The target is an adhesin from Vibrio: MLFYREVTMKYALLVTALIGFPALSSTTLTISCAEYGSDRYTYGATVTDTLLTYNENHNGNVTKGTSKVISIEQKPNYLRFITEEKGYNSVSKNVYELKDKVLTMNTVSTQGGEVIFSGGGQMSNACVVF

The starting nanobody, numbered sequentially along its chain: QVQLQESGGGLVQAGGSLRLSCTTSGFTSSDYTLSWFRQAPGEEREFVGAIFVKKGNTDYADSVKGRFTISRDNAKNTFYLQMNSLKTEDTAVYYCAASRRPFGPTTDPDRYQYWGQGTQVTVSS

Folding the sequences together gives this model.
């Protein structure tokens, strides 16, 4: 191996580290939803294998924040991910499913192992993923 | 459009009781969570308790559990926070909050889209 190649090997390791490609959370998906019927609606989110970050606006009423992702599955024209949120004595799992352009969210909440809530439905029919 | 308005705050001696009301309008279904938060001066909003409106199940912060109870009137447009065995540390502005999306109760204020203006509760020793 030439002296040039030994230096190149060090640079290859640095280039790998520099580009950050040994990525721990390597895939970030961006969801963008607008208009749901006649309402002034936007939903923007980023989702990884560990974190959902979102901003939702419905007629000027904003919710934003983060939620823990515990499962994510992506196929062509299909994204499904599950977030988990803890209350004081309850746990909620929120199943998001995006198929074609339709995003739905359905929630199941348990308390002491018992289902105490289930509900949800369509969030938007005009969503894209990047 | 959804609106929330608290009432029933006031001055009460320690060991006493008080009932707050949250009058709601503009909800088109029972598929939401209604929560109570409180904020003492110089502090962030603190979760007090919540009701899963459709099923009626409740959840409470440990600091109020056994002393505070959330309920709803028969007309389904008013929620109550019954506060018993009040302590001076319960002194705060109390807020009701709601979300248009069904989810379990959460202690994170940023999950709630709608807020009342607040009502002052002062517990004297």
């Amino acid at each position: 191996m030439l002296f040039y190649r030994e230096v190149t090997m060090k640079y290859a390791l640095l280039v790998t580290a520099l580009i950050g490609f040994p990525a721990l959370s390597s895939t970030t998906l961006t969801i963008s939803c607008a208009e749901y019927g006649s309402d002034r609606y936007t939903y923007g989110a980023t989702v990884t294998d560990t974190l959902l970050t979102y901003n939702e606006n419905h007629n000027g009423n904003v919710t934003k924040g983060t939620s823990k992702v515990i499962s994510i599955e992506q196929k062509p024209n299909y994204l499904r991910f599950i977030t988990e949120e803890k209350g004081y004595n309850s746990v909620s799992k929120n199943v998001y499913e995006l198929k074609d352009k339709v995003l739905t969210m359905n929630t199941v909440s348990t308390q002491g192992g018992e289902v105490i809530f289930s509900g949800g439905g369509q969030m938007s029919n005009a969503c894209v993923v990047f | 459009q959804v609106q929330l308005q608290e009432s029933g705050g006031g001055l009460v001696q320690a060991g006493g009781s008080l009932r707050l009301s949250c009058t709601t309008s503009g909800f088109t279904s029972s598929d939401y969570t209604l929560s109570w938060f409180r904020q003492a001066p110089g502090e962030e909003r603190e979760f007090v308790g919540a009701i899963f409106v459709k099923k009626g199940n409740t959840d409470y912060a440990d600091s109020v559990k056994g002393r505070f109870t959330i309920s709803r009137d028969n007309a389904k447009n008013t929620f109550y926070l019954q506060m018993n065995s009040l302590k001076t540390e319960d002194t705060a502005v109390y807020y009701c909050a709601a979300s248009r999306r069904p989810f379990g109760p959460t202690t994170d204020p940023d999950r709630y889209q709608y807020w009342g203006q607040g009502t002052q509760v002062t517990v004297s020793s």

All structures and binding outcomes here come from computation, and none has been measured.

## Design 1: F52R and N57M

The binder's F52 rests against target S109, I116 and F117, and its CDR2 neighbour N57 also meets I116. How does the F52R, N57M variant bind compared with the start?

It is predicted to bind more weakly, so the start remains the working design. No reliable pose emerges. A charge may suit this hydrophobic patch poorly, but neither substitution is isolated.

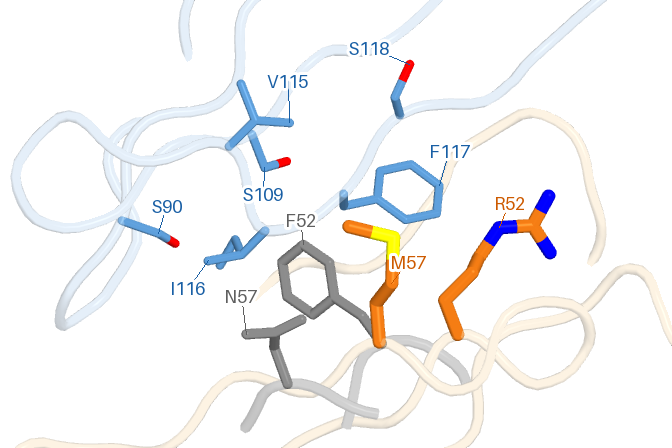
F52R and N57M near target S109, I116 and F117, with old side chains gray, new ones orange and target residues blue. The close-ups each come from a single predicted structure, whose polar contacts are dashed; the discussion ignores those that don't recur across predictions.

## Design 2: N57H

Does N57H, at the position touching target I116, leave the target more firmly bound?

No, the predicted hold is about as firm, and N57 stays. Histidine keeps the I116 contact and adds a hydrogen bond to its backbone, apparently for little net gain.

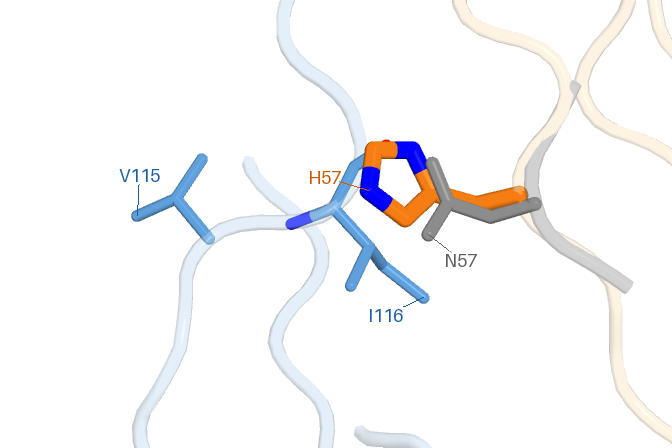
N57H beside target V115 and I116.

## Design 3: Q113A

In CDR3, Q113 lies against target T63. Is Q113A a favourable change for binding?

Yes, the prediction is highly favourable, and this becomes the working design. Alanine only grazes target N61, V62 and T63, suggesting that glutamine crowds this strand or is costly to bury there.

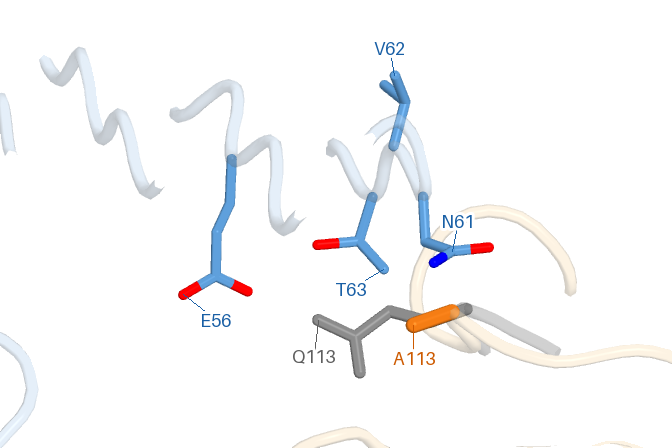
Q113A beside target N61, V62 and T63.

## Design 4: R100M and R101Y

In CDR3, R100 hydrogen-bonds to target H58, while R101 forms a salt bridge with target E56 and contacts Y41, M105 and M123. Do R100M and R101Y favour binding or disfavour it?

They strongly disfavour it in the model and are dropped. Methionine still meets H58, but tyrosine hardly reaches the target. Removing two positive charges near E56 is the likely cost.

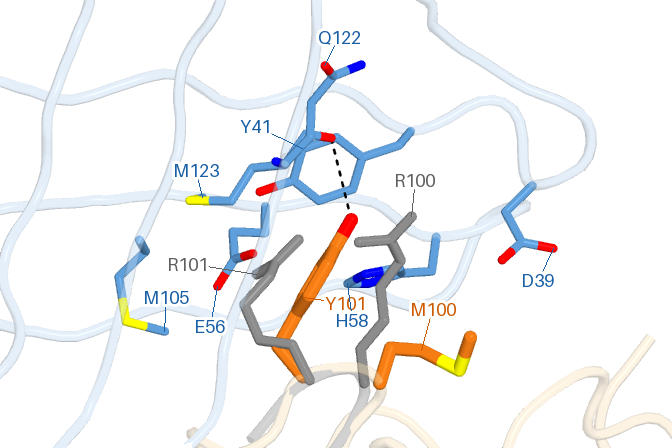
R100M and R101Y near target Y41, E56, H58 and M105.

## Design 5: N57Y and P105D

N57 touches target I116, and P105 in CDR3 brushes target K86, G87 and S90. Do N57Y and P105D compromise recognition?

Yes, predicted recognition suffers, and neither is kept. Tyrosine still meets I116, and aspartate skims target E85 and K86. Binder R101 also changes partners, leaving the cause unclear.

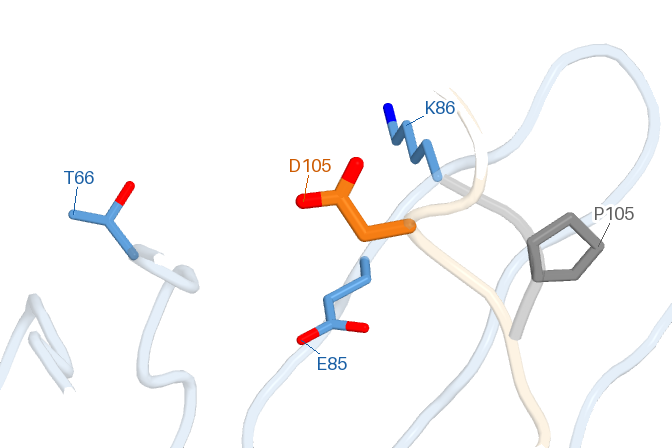
P105D near target E85 and K86, with the old binder laid onto the new pose.

## Design 6: Y112K

Y112 in CDR3 makes only glancing contact with target V62 and T63. How does the Y112K variant compare with the working design?

It is predicted to bind far more weakly and is set aside. Lysine reaches target H58, the pose shifts, and binder Y114 loses target N61. The tyrosine may support the loop's shape.

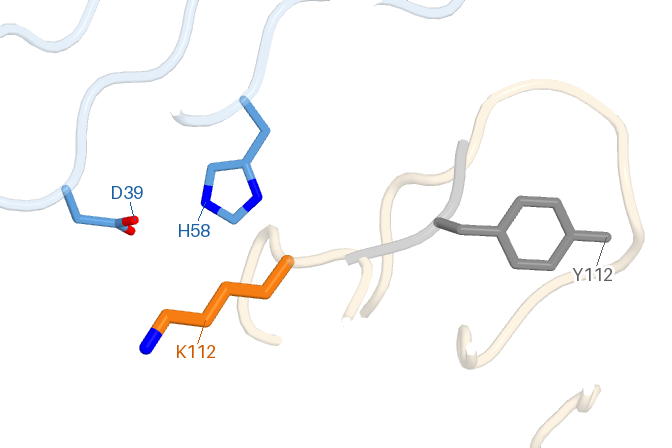
Y112K near target D39 and H58, with the old binder laid onto the new pose.

## Design 7: F52N

The ring of F52 sits against target S109 and I116. Is the target held more firmly with F52N?

No, less firmly in the model, so F52 stays. Asparagine meets target F117 instead. A small polar amide probably covers this hydrophobic surface less well than a ring.

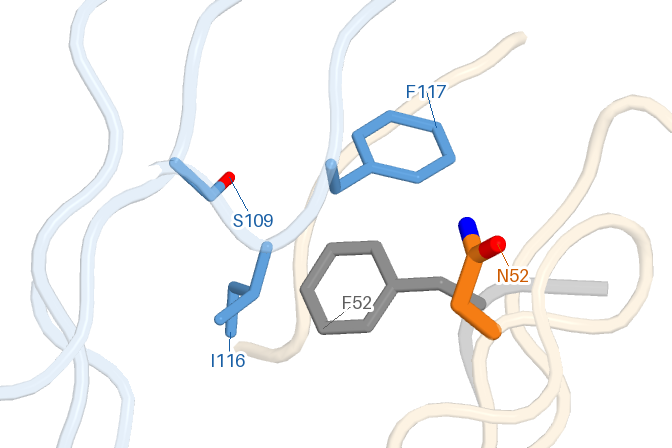
F52N beside target S109, I116 and F117.

## Design 8: R100Q and D110N

R100 hydrogen-bonds to target H58, and D110 in CDR3 pairs backbone to backbone with target K64. Are R100Q and D110N favourable together?

No, they are computed to be very unfavourable and are discarded. The model cannot place this binder with confidence. Losing arginine's charge near target E56 may matter, though either substitution could contribute.

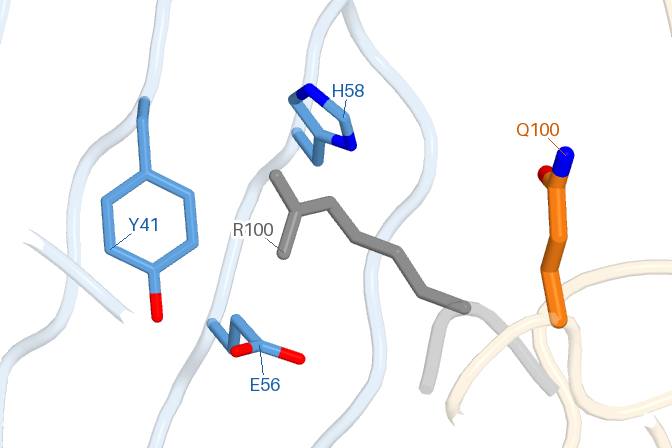
R100Q near target Y41, E56 and H58.

## Design 9: P102F

P102 in CDR3 leans on target F117. Does P102F favour binding or disfavour it?

It is predicted to disfavour binding, so proline remains. Phenylalanine meets target G120 and bonds through its backbone to target T107, while binder R101 loses target Y41 and M105. The rigid proline may help position that arginine.

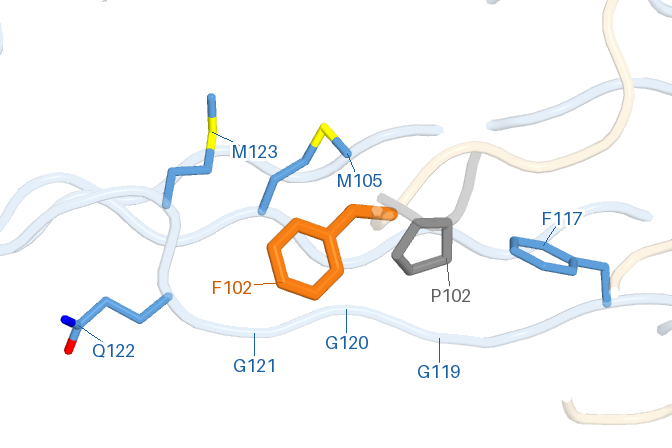
P102F near target M105, F117 and G120.

## Design 10: N57Y and D110G

N57 contacts target I116, while D110 lies against target K64 and bonds to its backbone. Do N57Y and D110G compromise recognition?

Yes, severely in the prediction, and the working design stands. With no dependable pose, contacts cannot explain the loss or assign it to either substitution.

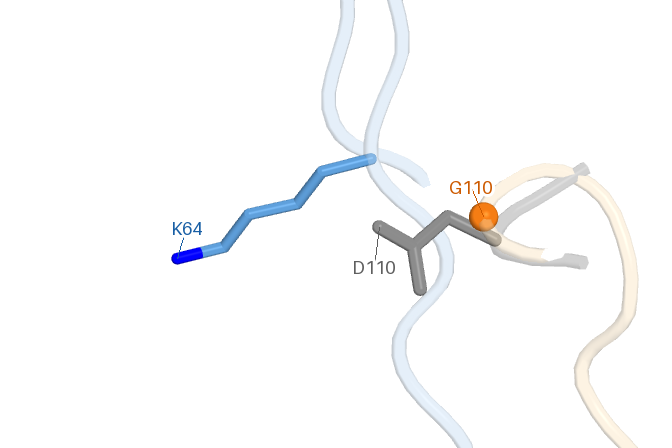
D110G beside target K64.

## Design 11: N57H and G104A

N57 touches target I116, and the backbone of G104 in CDR3 hydrogen-bonds to target S92. How does the variant with N57H and G104A bind?

It is predicted to bind more tightly, and both enter the working design. Histidine keeps I116, alanine has no stable target contact, and binder F52 and D59 gain contacts with target S90. Since N57H alone changes little, alanine may help by stiffening the loop, perhaps in concert with histidine.

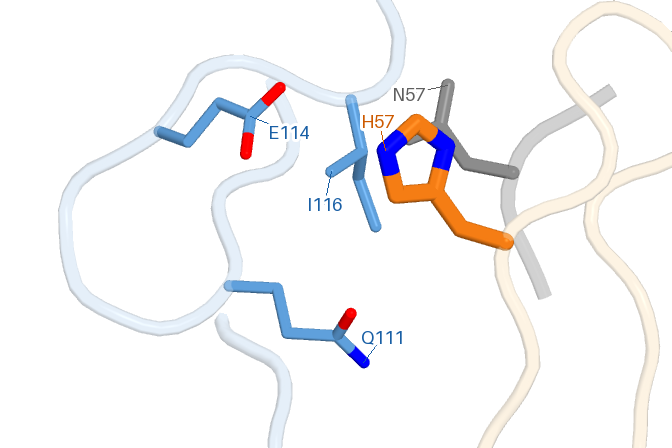
N57H near target Q111, E114 and I116.

## Design 12: F52S and A113Q

F52 now rests on target S90 and I116, while A113 grazes target N61 and T63. Do F52S and A113Q give a firmer hold?

No, the modelled hold is much less firm, and both are rejected. Serine scarcely reaches I116, glutamine returns to T63, and binder R100 loses its salt bridge to target E56. Both substitutions probably hurt, given designs 3 and 7.

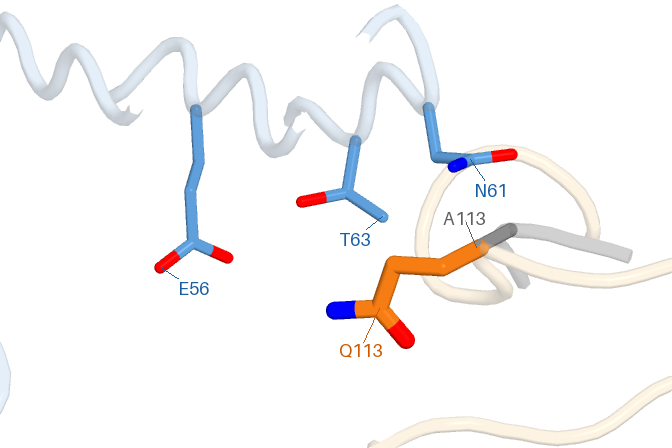
A113Q near target E56, N61 and T63.

## Design 13: H57Y

H57 sits against target I116. Is H57Y a favourable change?

No, it is predicted to be unfavourable, so histidine stays. Tyrosine keeps I116 and even adds a hydrogen bond to target E114, so the contacts do not account for the decline.

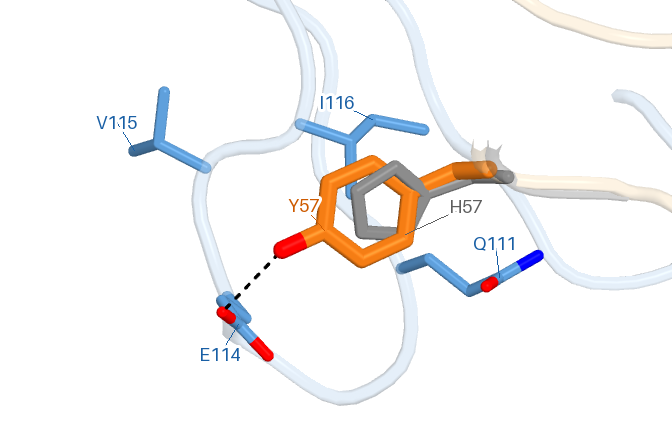
H57Y near target Q111, E114 and I116.

## Design 14: K55R and D59G

In CDR2, K55 touches target I116, and D59 hydrogen-bonds to target Y88, N89 and S90. Do K55R and D59G favour binding or disfavour it?

They heavily disfavour it in the prediction and are not kept. No trustworthy pose results. Glycine cannot supply aspartate's side-chain hydrogen bonds, a plausible cause, although K55R may share the blame.

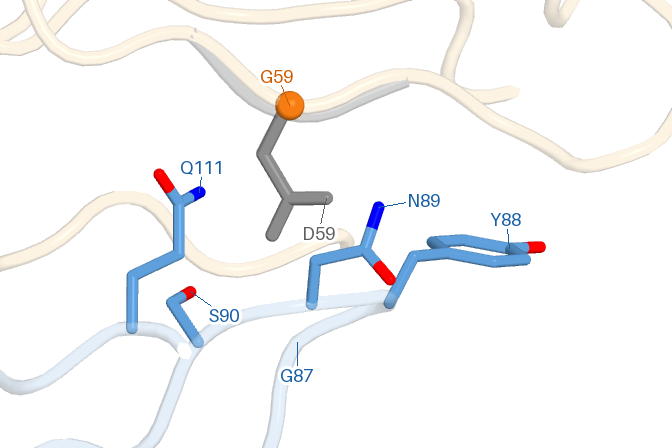
D59G near target Y88, N89 and S90, with the variant laid onto the earlier design's pose.

## Design 15: P105D and D110G

P105 now rests on target E85, and D110 on target K64. Do P105D and D110G compromise recognition?

No, predicted recognition is about the same, and the working design is unchanged. Aspartate still meets E85, and glycine preserves the backbone hydrogen bond to K64. That bond needs no side chain, which may explain the tolerance in this combination.

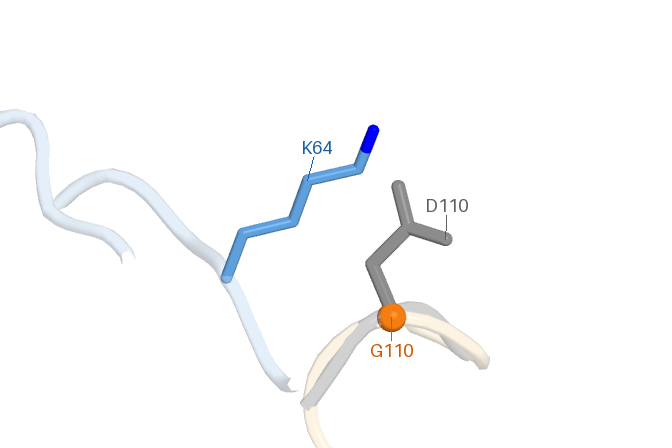
D110G beside target K64.

## Design 16: T107Y and D110E

The binder's T107, in CDR3, touches target Y88, and D110 pairs with target K64. How does the T107Y, D110E variant compare with the working design?

It is predicted to bind more tightly, and both substitutions carry forward. Tyrosine covers target G87 and Y88 and hydrogen-bonds to the backbone of target K86, while glutamate retains the K64 contacts. Binder A104 also settles against target E85, K86 and V91. Broader coverage of this region may explain the gain, though neither substitution is tested alone.

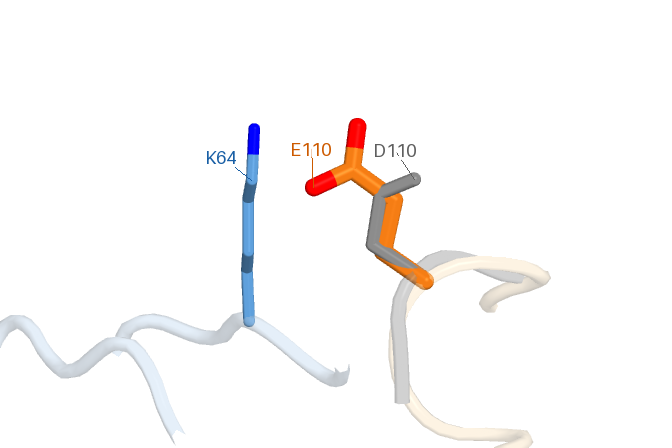
D110E beside target K64.

## Design 17: F52I and R101G

F52 contacts target I116, while R101 touches target M105 and forms a salt bridge with target E56. Do F52I and R101G leave the target more firmly bound?

No, far less firmly in the model, and both are dropped. Isoleucine meets target F117, and glycine makes no lasting contact. The missing salt bridge probably contributes, as may the missing ring.

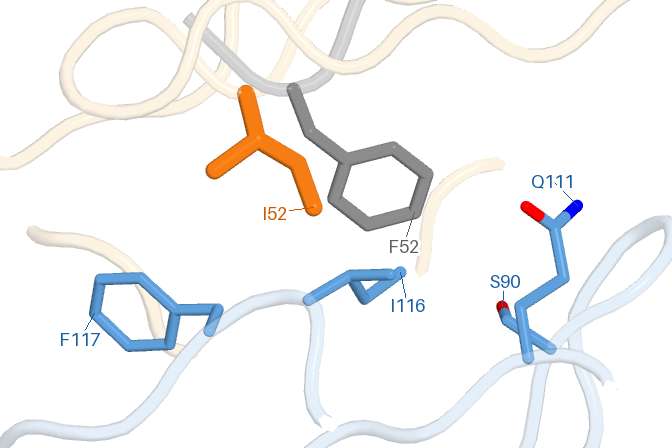
F52I near target S90, I116 and F117.

## Design 18: F52K and R111I

F52 rests on target I116. R111 in CDR3 forms a salt bridge with target E85 and contacts target G65 and the T66 backbone. Do F52K and R111I compromise recognition?

Yes, predicted recognition falls sharply, and neither is adopted. The pose is uncertain, but adding charge beside a hydrophobic patch and removing a salt bridge could both be costly.

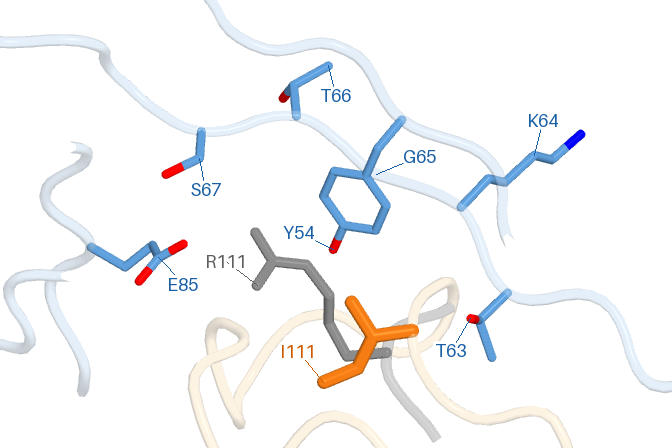
R111I near target G65, T66 and E85.

## What the predictions favour

The best design carries N57H, G104A, T107Y, D110E and Q113A. It has a confidently modelled interface and is predicted to bind far better than the start.

Its sequence is: QVQLQESGGGLVQAGGSLRLSCTTSGFTSSDYTLSWFRQAPGEEREFVGAIFVKKGHTDYADSVKGRFTISRDNAKNTFYLQMNSLKTEDTAVYYCAASRRPFAPTYDPERYAYWGQGTQVTVSS

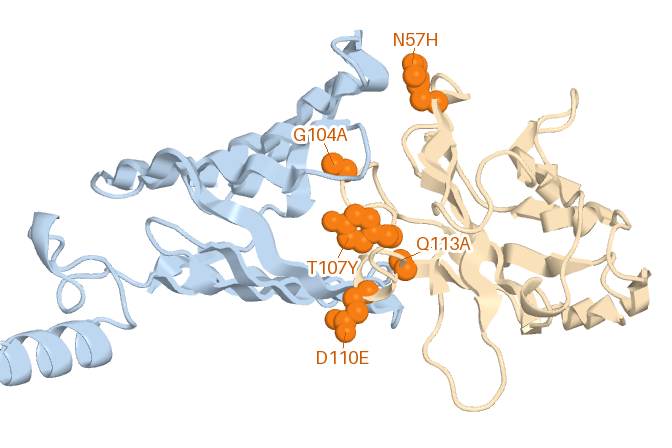
The whole final complex, with the target pale blue, the binder pale orange and side chains that differ from the start as orange spheres.

In CDR3, the predictions favour arginines facing the target's acidic residues: R100 and R101 at target E56, and R111 at target E85. In CDR2, they favour phenylalanine at 52 against target I116, flanked by K55 and by histidine rather than tyrosine at 57, with aspartate at 59 for hydrogen bonding beside the target's Y88 loop. The evidence for the arginines, K55 and D59 comes from paired substitutions.

Around these contacts, the predictions favour a small side chain at binder position 113, proline at 102 and tyrosine at 112. A104 does well alongside H57, as does Y107 alongside E110.

They argue against polar or charged replacements for F52, removing the arginines, and glutamine at 113. They also caution against judging a residue by its contacts alone: tyrosine at 57 adds a hydrogen bond yet ranks lower, while alanine at 113 touches less and ranks far higher.